Designing an antibody Fv against ribosome-binding factor A

How does an antibody grip a surface covered in charges? The site considered here, on ribosome-binding factor A from Nevskiaceae, is mostly helical and mixes arginine, lysine and glutamate with a few leucines and alanines. Polar groups that give up water on binding need new partners, while the nonpolar patches need side chains that fit them.

The target, possibly one domain of the protein: MKEFPRKLRINTQLQRELSELIVSHLTDPRLEGVSITTVDVAGDLRNATIRVSSLGSDAELAQAVTALHGAVPLLRKALGARLRMRYTPQLHFRADTQIRQADRLTQLIRDAVQSDKKHSPDPDAEPDQD

The starting Fv: VH: EVQLVESGGGLVQPKGSLKLSCAASGFTFSGYDMNWVRQAPGKGLEWVARINDKVMDYVTYYADSVKDRFTISRDDSQSMLYLQMNNLKTEDTAMYYCVRRLFGYWGQGTSVTVSS VL: DIQMTQSPASLSASVGETVTITCRASGNISSKLAWFQQKQGKSPQLLVYNANQLFDGVPSRFSGSGSGTQYSLKINSLQPEDFGSYYCQHASKNSFTFGGGTKLEIK

All structures and binding effects below are model predictions, and none is an experimental finding. Residues are numbered sequentially along each chain, not by an antibody scheme. Each mutant is made from and compared with the template, the best design so far.

1. Heavy-chain Y32W is predicted to impair binding severely. In the template, this CDR-H1 tyrosine hydrogen-bonds to target E17 and packs against target E17 and R82. The mutant cannot be placed reliably. Tryptophan is larger and lacks the hydroxyl, so it probably cannot reproduce that combination.

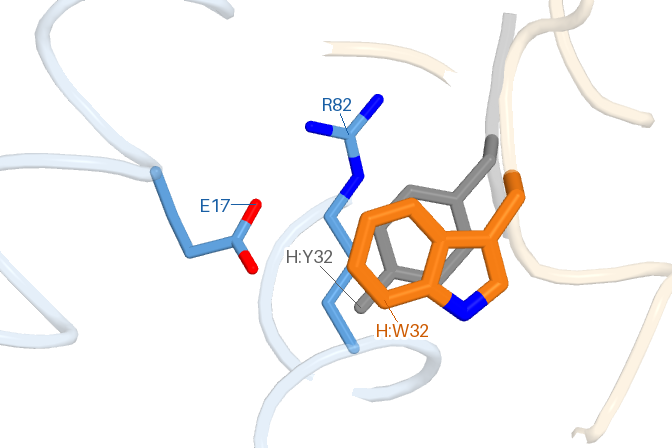
Heavy-chain Y32W overlaid on the template pose by target E17 and R82, with the old side chain gray, the new one orange and target residues blue. Here and below, any dashes link polar atoms that lie close in one sampled model; the text counts only contacts that most of the models share.

2. With heavy-chain D53E, predicted affinity falls. The CDR-H2 aspartate hydrogen-bonds to target H25, whereas the mutant has no dependable pose. The charge is unchanged, which suggests that the extra methylene misplaces the carboxylate.

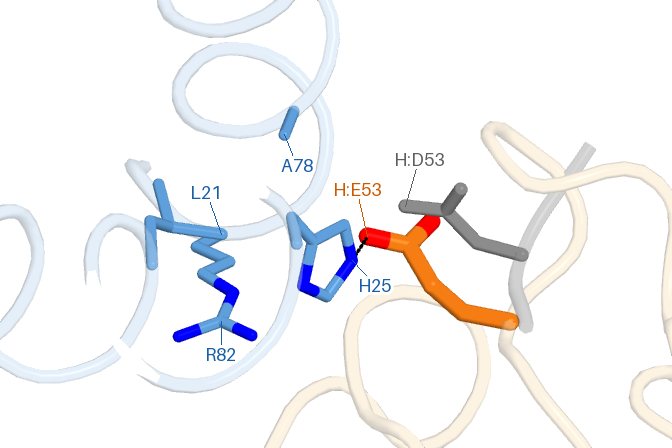
Heavy-chain D53E with target L21, H25, A78 and R82.

3. Heavy-chain V55F is expected to reduce affinity sharply. Valine in CDR-H2 rests on the helix carrying target K77 and A78, and with phenylalanine the binding mode becomes uncertain. A compact side chain suits such close packing, and a ring may simply not fit.

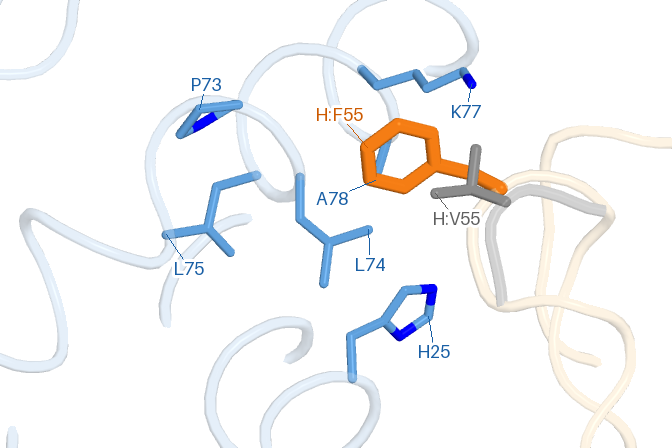
Heavy-chain V55F overlaid on the template pose near target L74, K77 and A78.

4. Light-chain Y49N leaves predicted affinity about level. This framework tyrosine only grazes target R16, and asparagine makes no lasting contact. Elsewhere, heavy-chain T28 gains packing on target A81 and heavy-chain F103 on target R16, without net benefit. The template is retained.

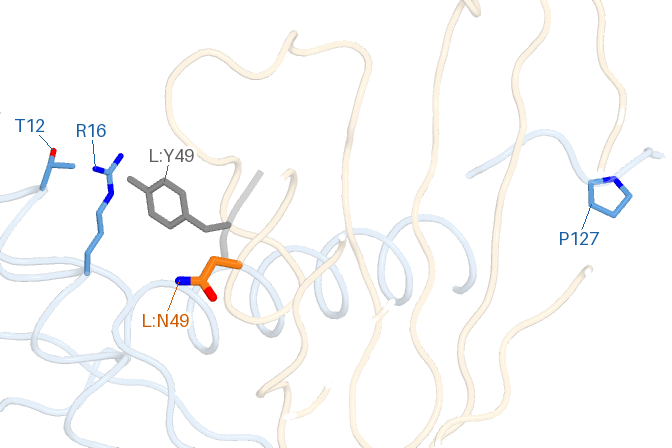
Light-chain Y49N with target T12, R16 and P127.

5. Heavy-chain D53L, light-chain Y49L and light-chain S92G together underperform badly in silico, with no reliable pose. Leucine cannot make the hydrogen bond from heavy-chain D53 to target H25, while light-chain Y49 and S92 merely brush target R16 and V23, respectively. The aspartate is the natural suspect, but this mutant does not isolate it.

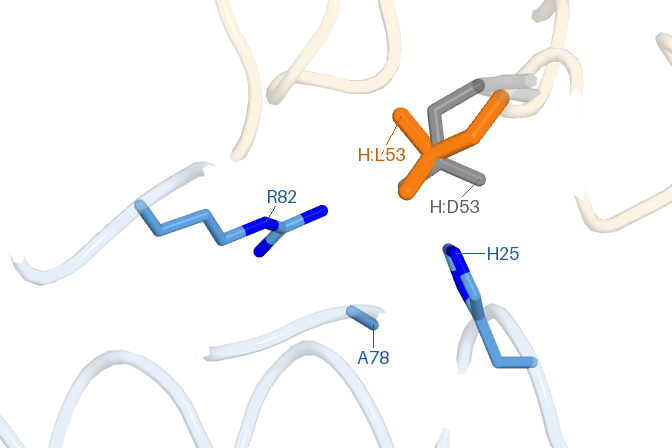
Heavy-chain D53L overlaid on the template pose near target H25, A78 and R82.

6. Predicted affinity drops steeply with heavy-chain L102F. This CDR-H3 leucine packs on target E20 and hydrogen-bonds to it through its own backbone. No trustworthy complex emerges for the mutant. Phenylalanine keeps the hydrophobicity, so its bulk and flat shape are the likelier problem.

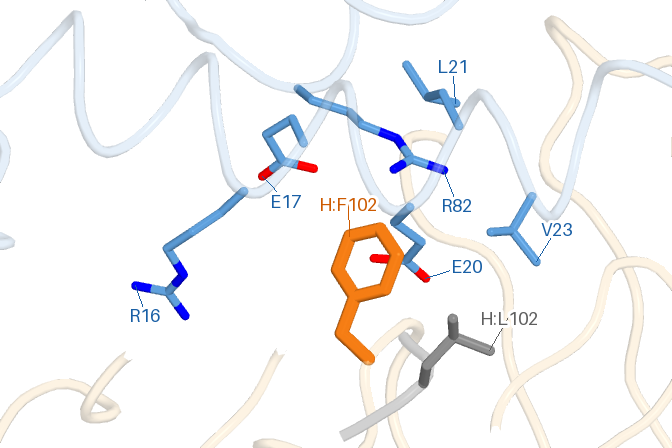
Heavy-chain L102F overlaid on the template pose near target E17, E20 and V23.

7. Heavy-chain D33L is predicted to impair binding. The CDR-H1 aspartate only lightly touches target S24, H25 and R82, yet the mutant's pose is uncertain. Those neighbors are all polar, and a leucine might displace their water while offering no hydrogen bond in return.

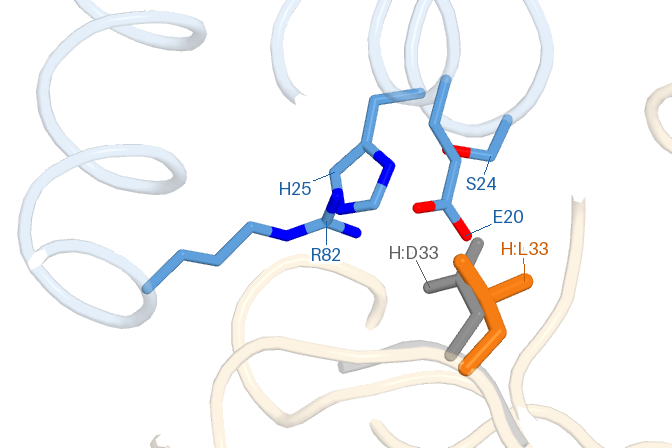
Heavy-chain D33L with target E20, S24, H25 and R82.

8. Combining heavy-chain G26Y, heavy-chain Y32E and light-chain D56N is expected to reduce affinity, and the complex is poorly defined. Of the original residues, only heavy-chain Y32 has steady target contacts. Glutamate there would remove the ring and bring a negative charge toward target E17, a plausible cause, although the other mutations may contribute.

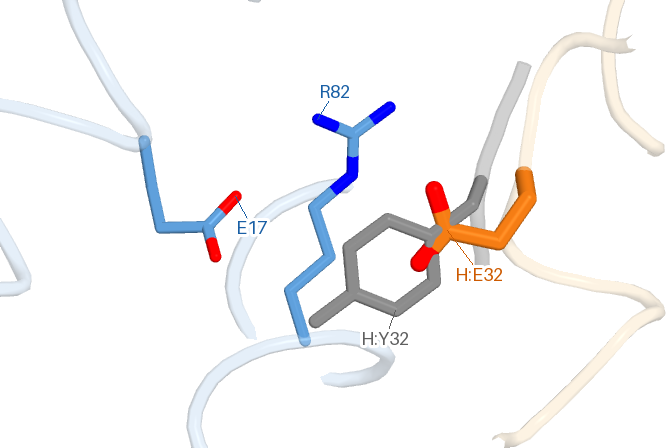
Heavy-chain Y32E with target E17 and R82.

9. Light-chain S30K performs about as well as the template in silico. Serine in CDR-L1 skims target G33, while lysine packs on target E32 without forming a salt bridge. The pose shifts: heavy-chain F103 gains packing on target R16, but heavy-chain R101 loses its salt bridge to target E20. Gains and losses may cancel, and the mutation is not kept.

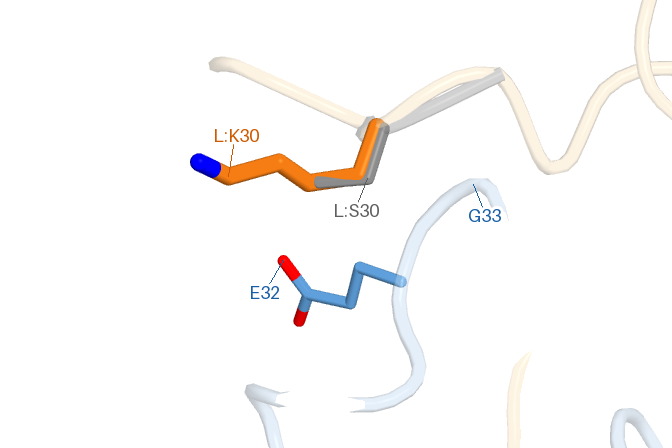
Light-chain S30K by target E32 and G33, with the old binder overlaid on the new pose.

10. The mutant carrying heavy-chain N52Y, heavy-chain Y105I and light-chain D56V shows a large fall in predicted affinity and has no dependable pose. None of the replaced residues steadily touches the target in the template, so the contacts do not explain this result.

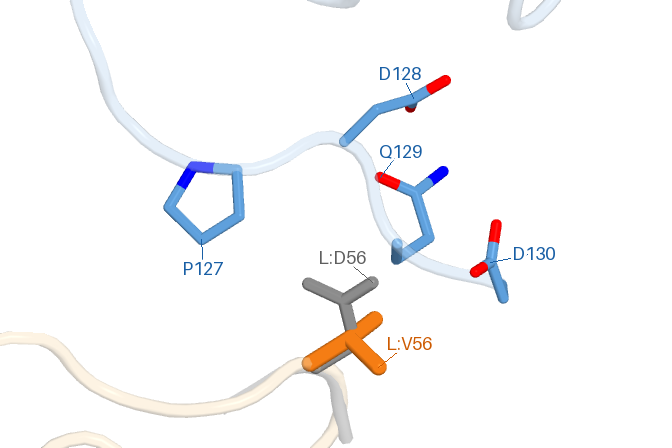
Light-chain D56V overlaid on the template pose near target P127, D128, Q129 and D130.

11. Heavy-chain T28K is predicted to improve binding. Threonine in CDR-H1 hydrogen-bonds to target R84. Lysine instead hydrogen-bonds to the backbone of target G80 and L83 and packs along target A81, R82 and R84. Carbonyls at the end of a helix often lack partners, so an ammonium group on a long arm probably suits this spot despite the nearby arginines. This mutant becomes the template.

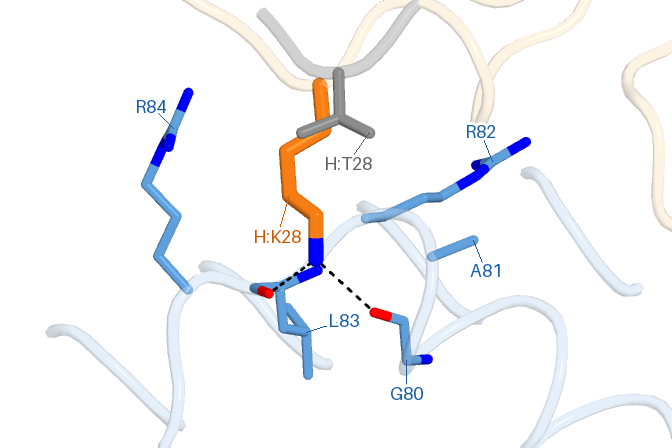
Heavy-chain T28K with target G80, A81, R82, L83 and R84.

12. Heavy-chain L102H is expected to reduce affinity greatly. In the current template the leucine lies against target E20 and V23, while the histidine mutant cannot be positioned with confidence. Polar histidine fares like nonpolar phenylalanine, suggesting that the position accommodates aromatic rings poorly.

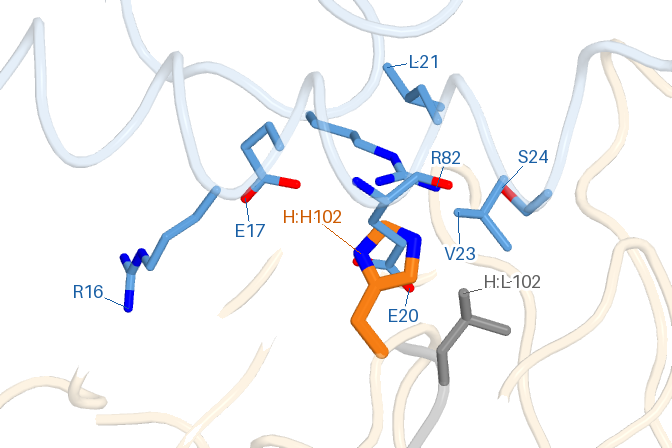
Heavy-chain L102H overlaid on the template pose near target E17, E20 and V23.

13. Light-chain D56G underperforms in silico. This CDR-L2 aspartate had no steady partner in the starting design, but in the current template it forms a salt bridge with target R16. Glycine hardly reaches the arginine, and losing the charge pair is the simplest explanation.

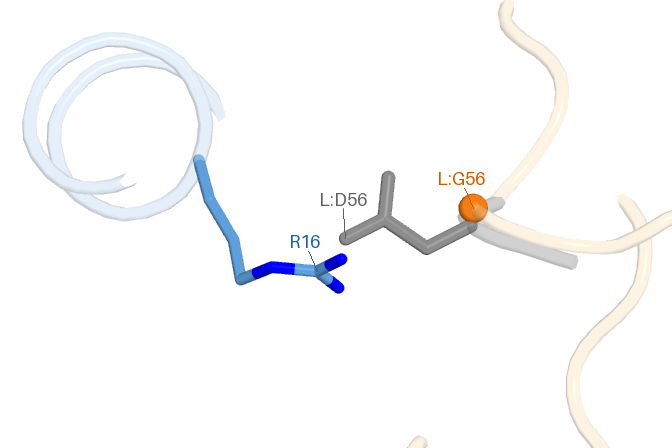
Light-chain D56G by target R16, with the old binder overlaid on the new pose.

14. With heavy-chain M56F, heavy-chain L102P and light-chain S30Y, predicted affinity rises. On the heavy chain, M56 packs only on target H25, whereas F56 covers target L21, H25, L74 and A78, a largely nonpolar patch well suited to a ring. Compact P102 retains packing on target E20 but not V23. Light-chain Y30 turns a glancing touch on target E32 and G33 into real packing.

Hydrogen bonds also rearrange: heavy-chain D33 takes over from D53 as the partner of target H25, and heavy-chain R101 gains a bond to target S24. No mutation can be credited alone, and all three pass into the template.

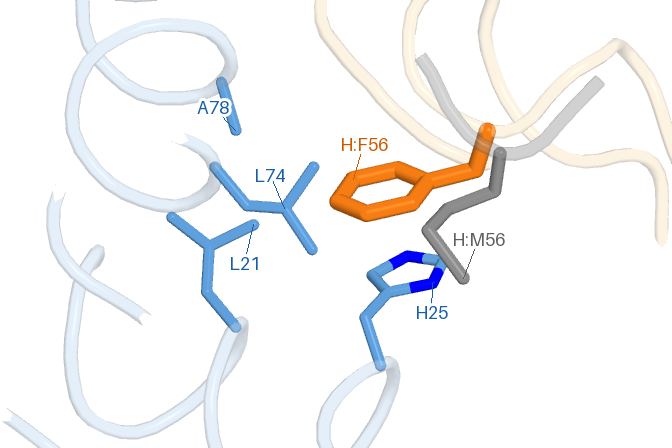
Heavy-chain M56F with target L21, H25, L74 and A78.

15. Heavy-chain Y32L is predicted to impair binding markedly. Leucine still packs on target R82 but loses both the hydrogen bond and the packing with target E17. Heavy-chain K28 also loses its contacts with target R82, L83 and R84. New contacts do not compensate: a salt bridge from heavy-chain D33 to target R82, packing of light-chain Y49 on target R16, and a hydrogen bond from light-chain N50 to target S19. As with tryptophan, the result suggests that tyrosine's particular ring and hydroxyl matter.

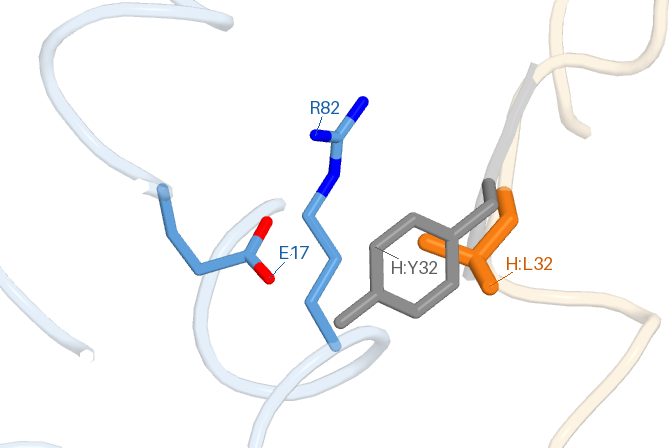
Heavy-chain Y32L with target E17 and R82.

16. Heavy-chain F103G is expected to enhance affinity. Neither residue at this CDR-H3 position holds a steady target contact, so the effect appears indirect. Heavy-chain P102 gains packing on target E17, and light-chain Y49 now hydrogen-bonds to and packs on target R16, although heavy-chain R101 loses its bond to target S24. Removing the ring may let these neighbors settle against the helix. The mutation joins the template.

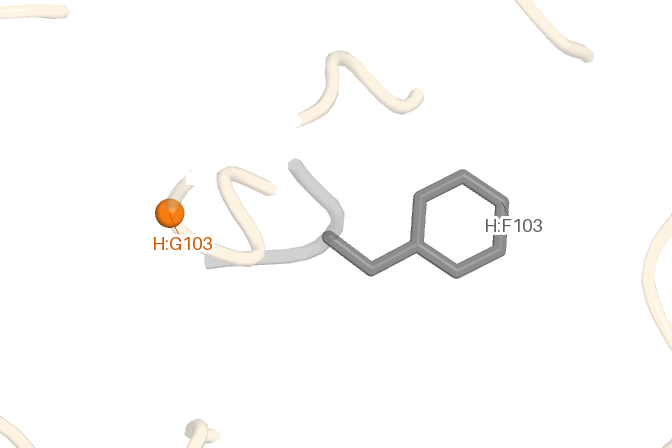
Heavy-chain F103G, with the old binder overlaid on the new pose and no target residue close enough to draw.

17. Predicted affinity falls with heavy-chain D33E. Either acid hydrogen-bonds to target H25 and sits near the like charge of target E20. With glutamate, however, heavy-chain N52 loses packing on target H25 and heavy-chain P102 on target R16 and E17, while heavy-chain R101 regains its bond to target S24. The longer side chain may nudge the surrounding loops out of place.

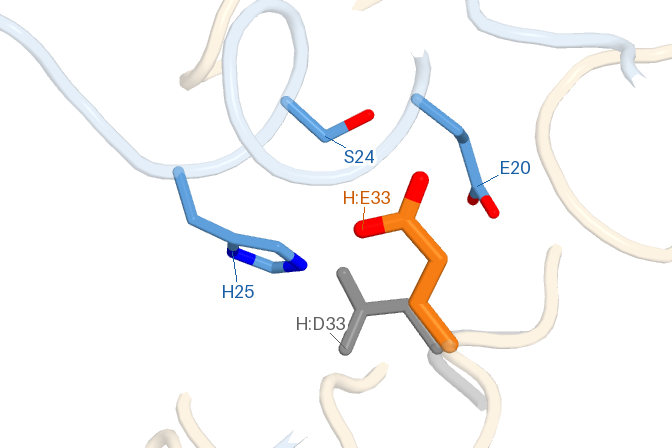
Heavy-chain D33E by target E20, S24 and H25, with the old binder overlaid on the new pose.

The best design overall is mutant 16, carrying heavy-chain T28K, M56F, L102P and F103G with light-chain S30Y. It far outperforms the starting Fv in silico, and its interface is modelled with confidence.

Its sequence: VH: EVQLVESGGGLVQPKGSLKLSCAASGFKFSGYDMNWVRQAPGKGLEWVARINDKVFDYVTYYADSVKDRFTISRDDSQSMLYLQMNNLKTEDTAMYYCVRRPGGYWGQGTSVTVSS VL: DIQMTQSPASLSASVGETVTITCRASGNIYSKLAWFQQKQGKSPQLLVYNANQLFDGVPSRFSGSGSGTQYSLKINSLQPEDFGSYYCQHASKNSFTFGGGTKLEIK

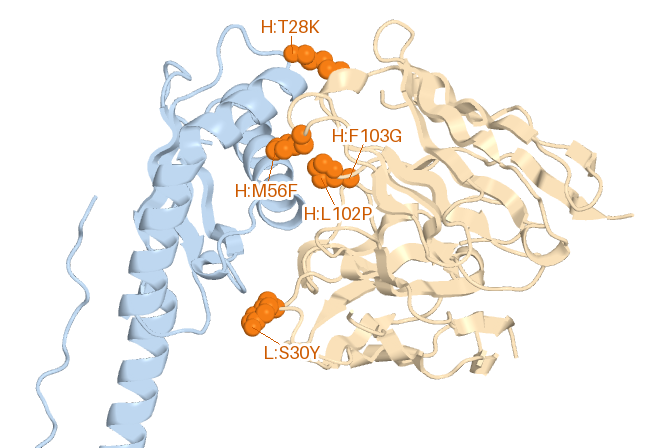
The final complex, with the target pale blue, the binder pale orange and side chains that differ from the start as orange spheres.

What does this target want from a binder? On the heavy chain, the predictions favor a long hydrogen-bond donor, K28, for the backbone of target G80 and L83, and a tyrosine at 32 spanning target E17 and R82, with the G31 backbone also bonding to that arginine. They favor a short acid at 33 for target H25, a compact V55 against target K77 and A78, and, on the evidence of a combined mutant, F56 over the leucine patch. In CDR-H3, R101 pairs with target E20, leucine or proline fits at 102, and glycine is preferred to phenylalanine at 103.

On the light chain, the favored arrangement surrounds target R16 with Y49, F55 and an acid at 56. Light-chain Y30 covers target E32 and G33, light-chain K32 reaches target V23 and the V34 backbone, and light-chain K93 rests on target T27.

The predictions argue against replacing heavy-chain Y32, putting aromatic rings at heavy-chain 55 or 102, lengthening or removing the acids at heavy-chain 33 and 53, and stripping the charge from light-chain 56.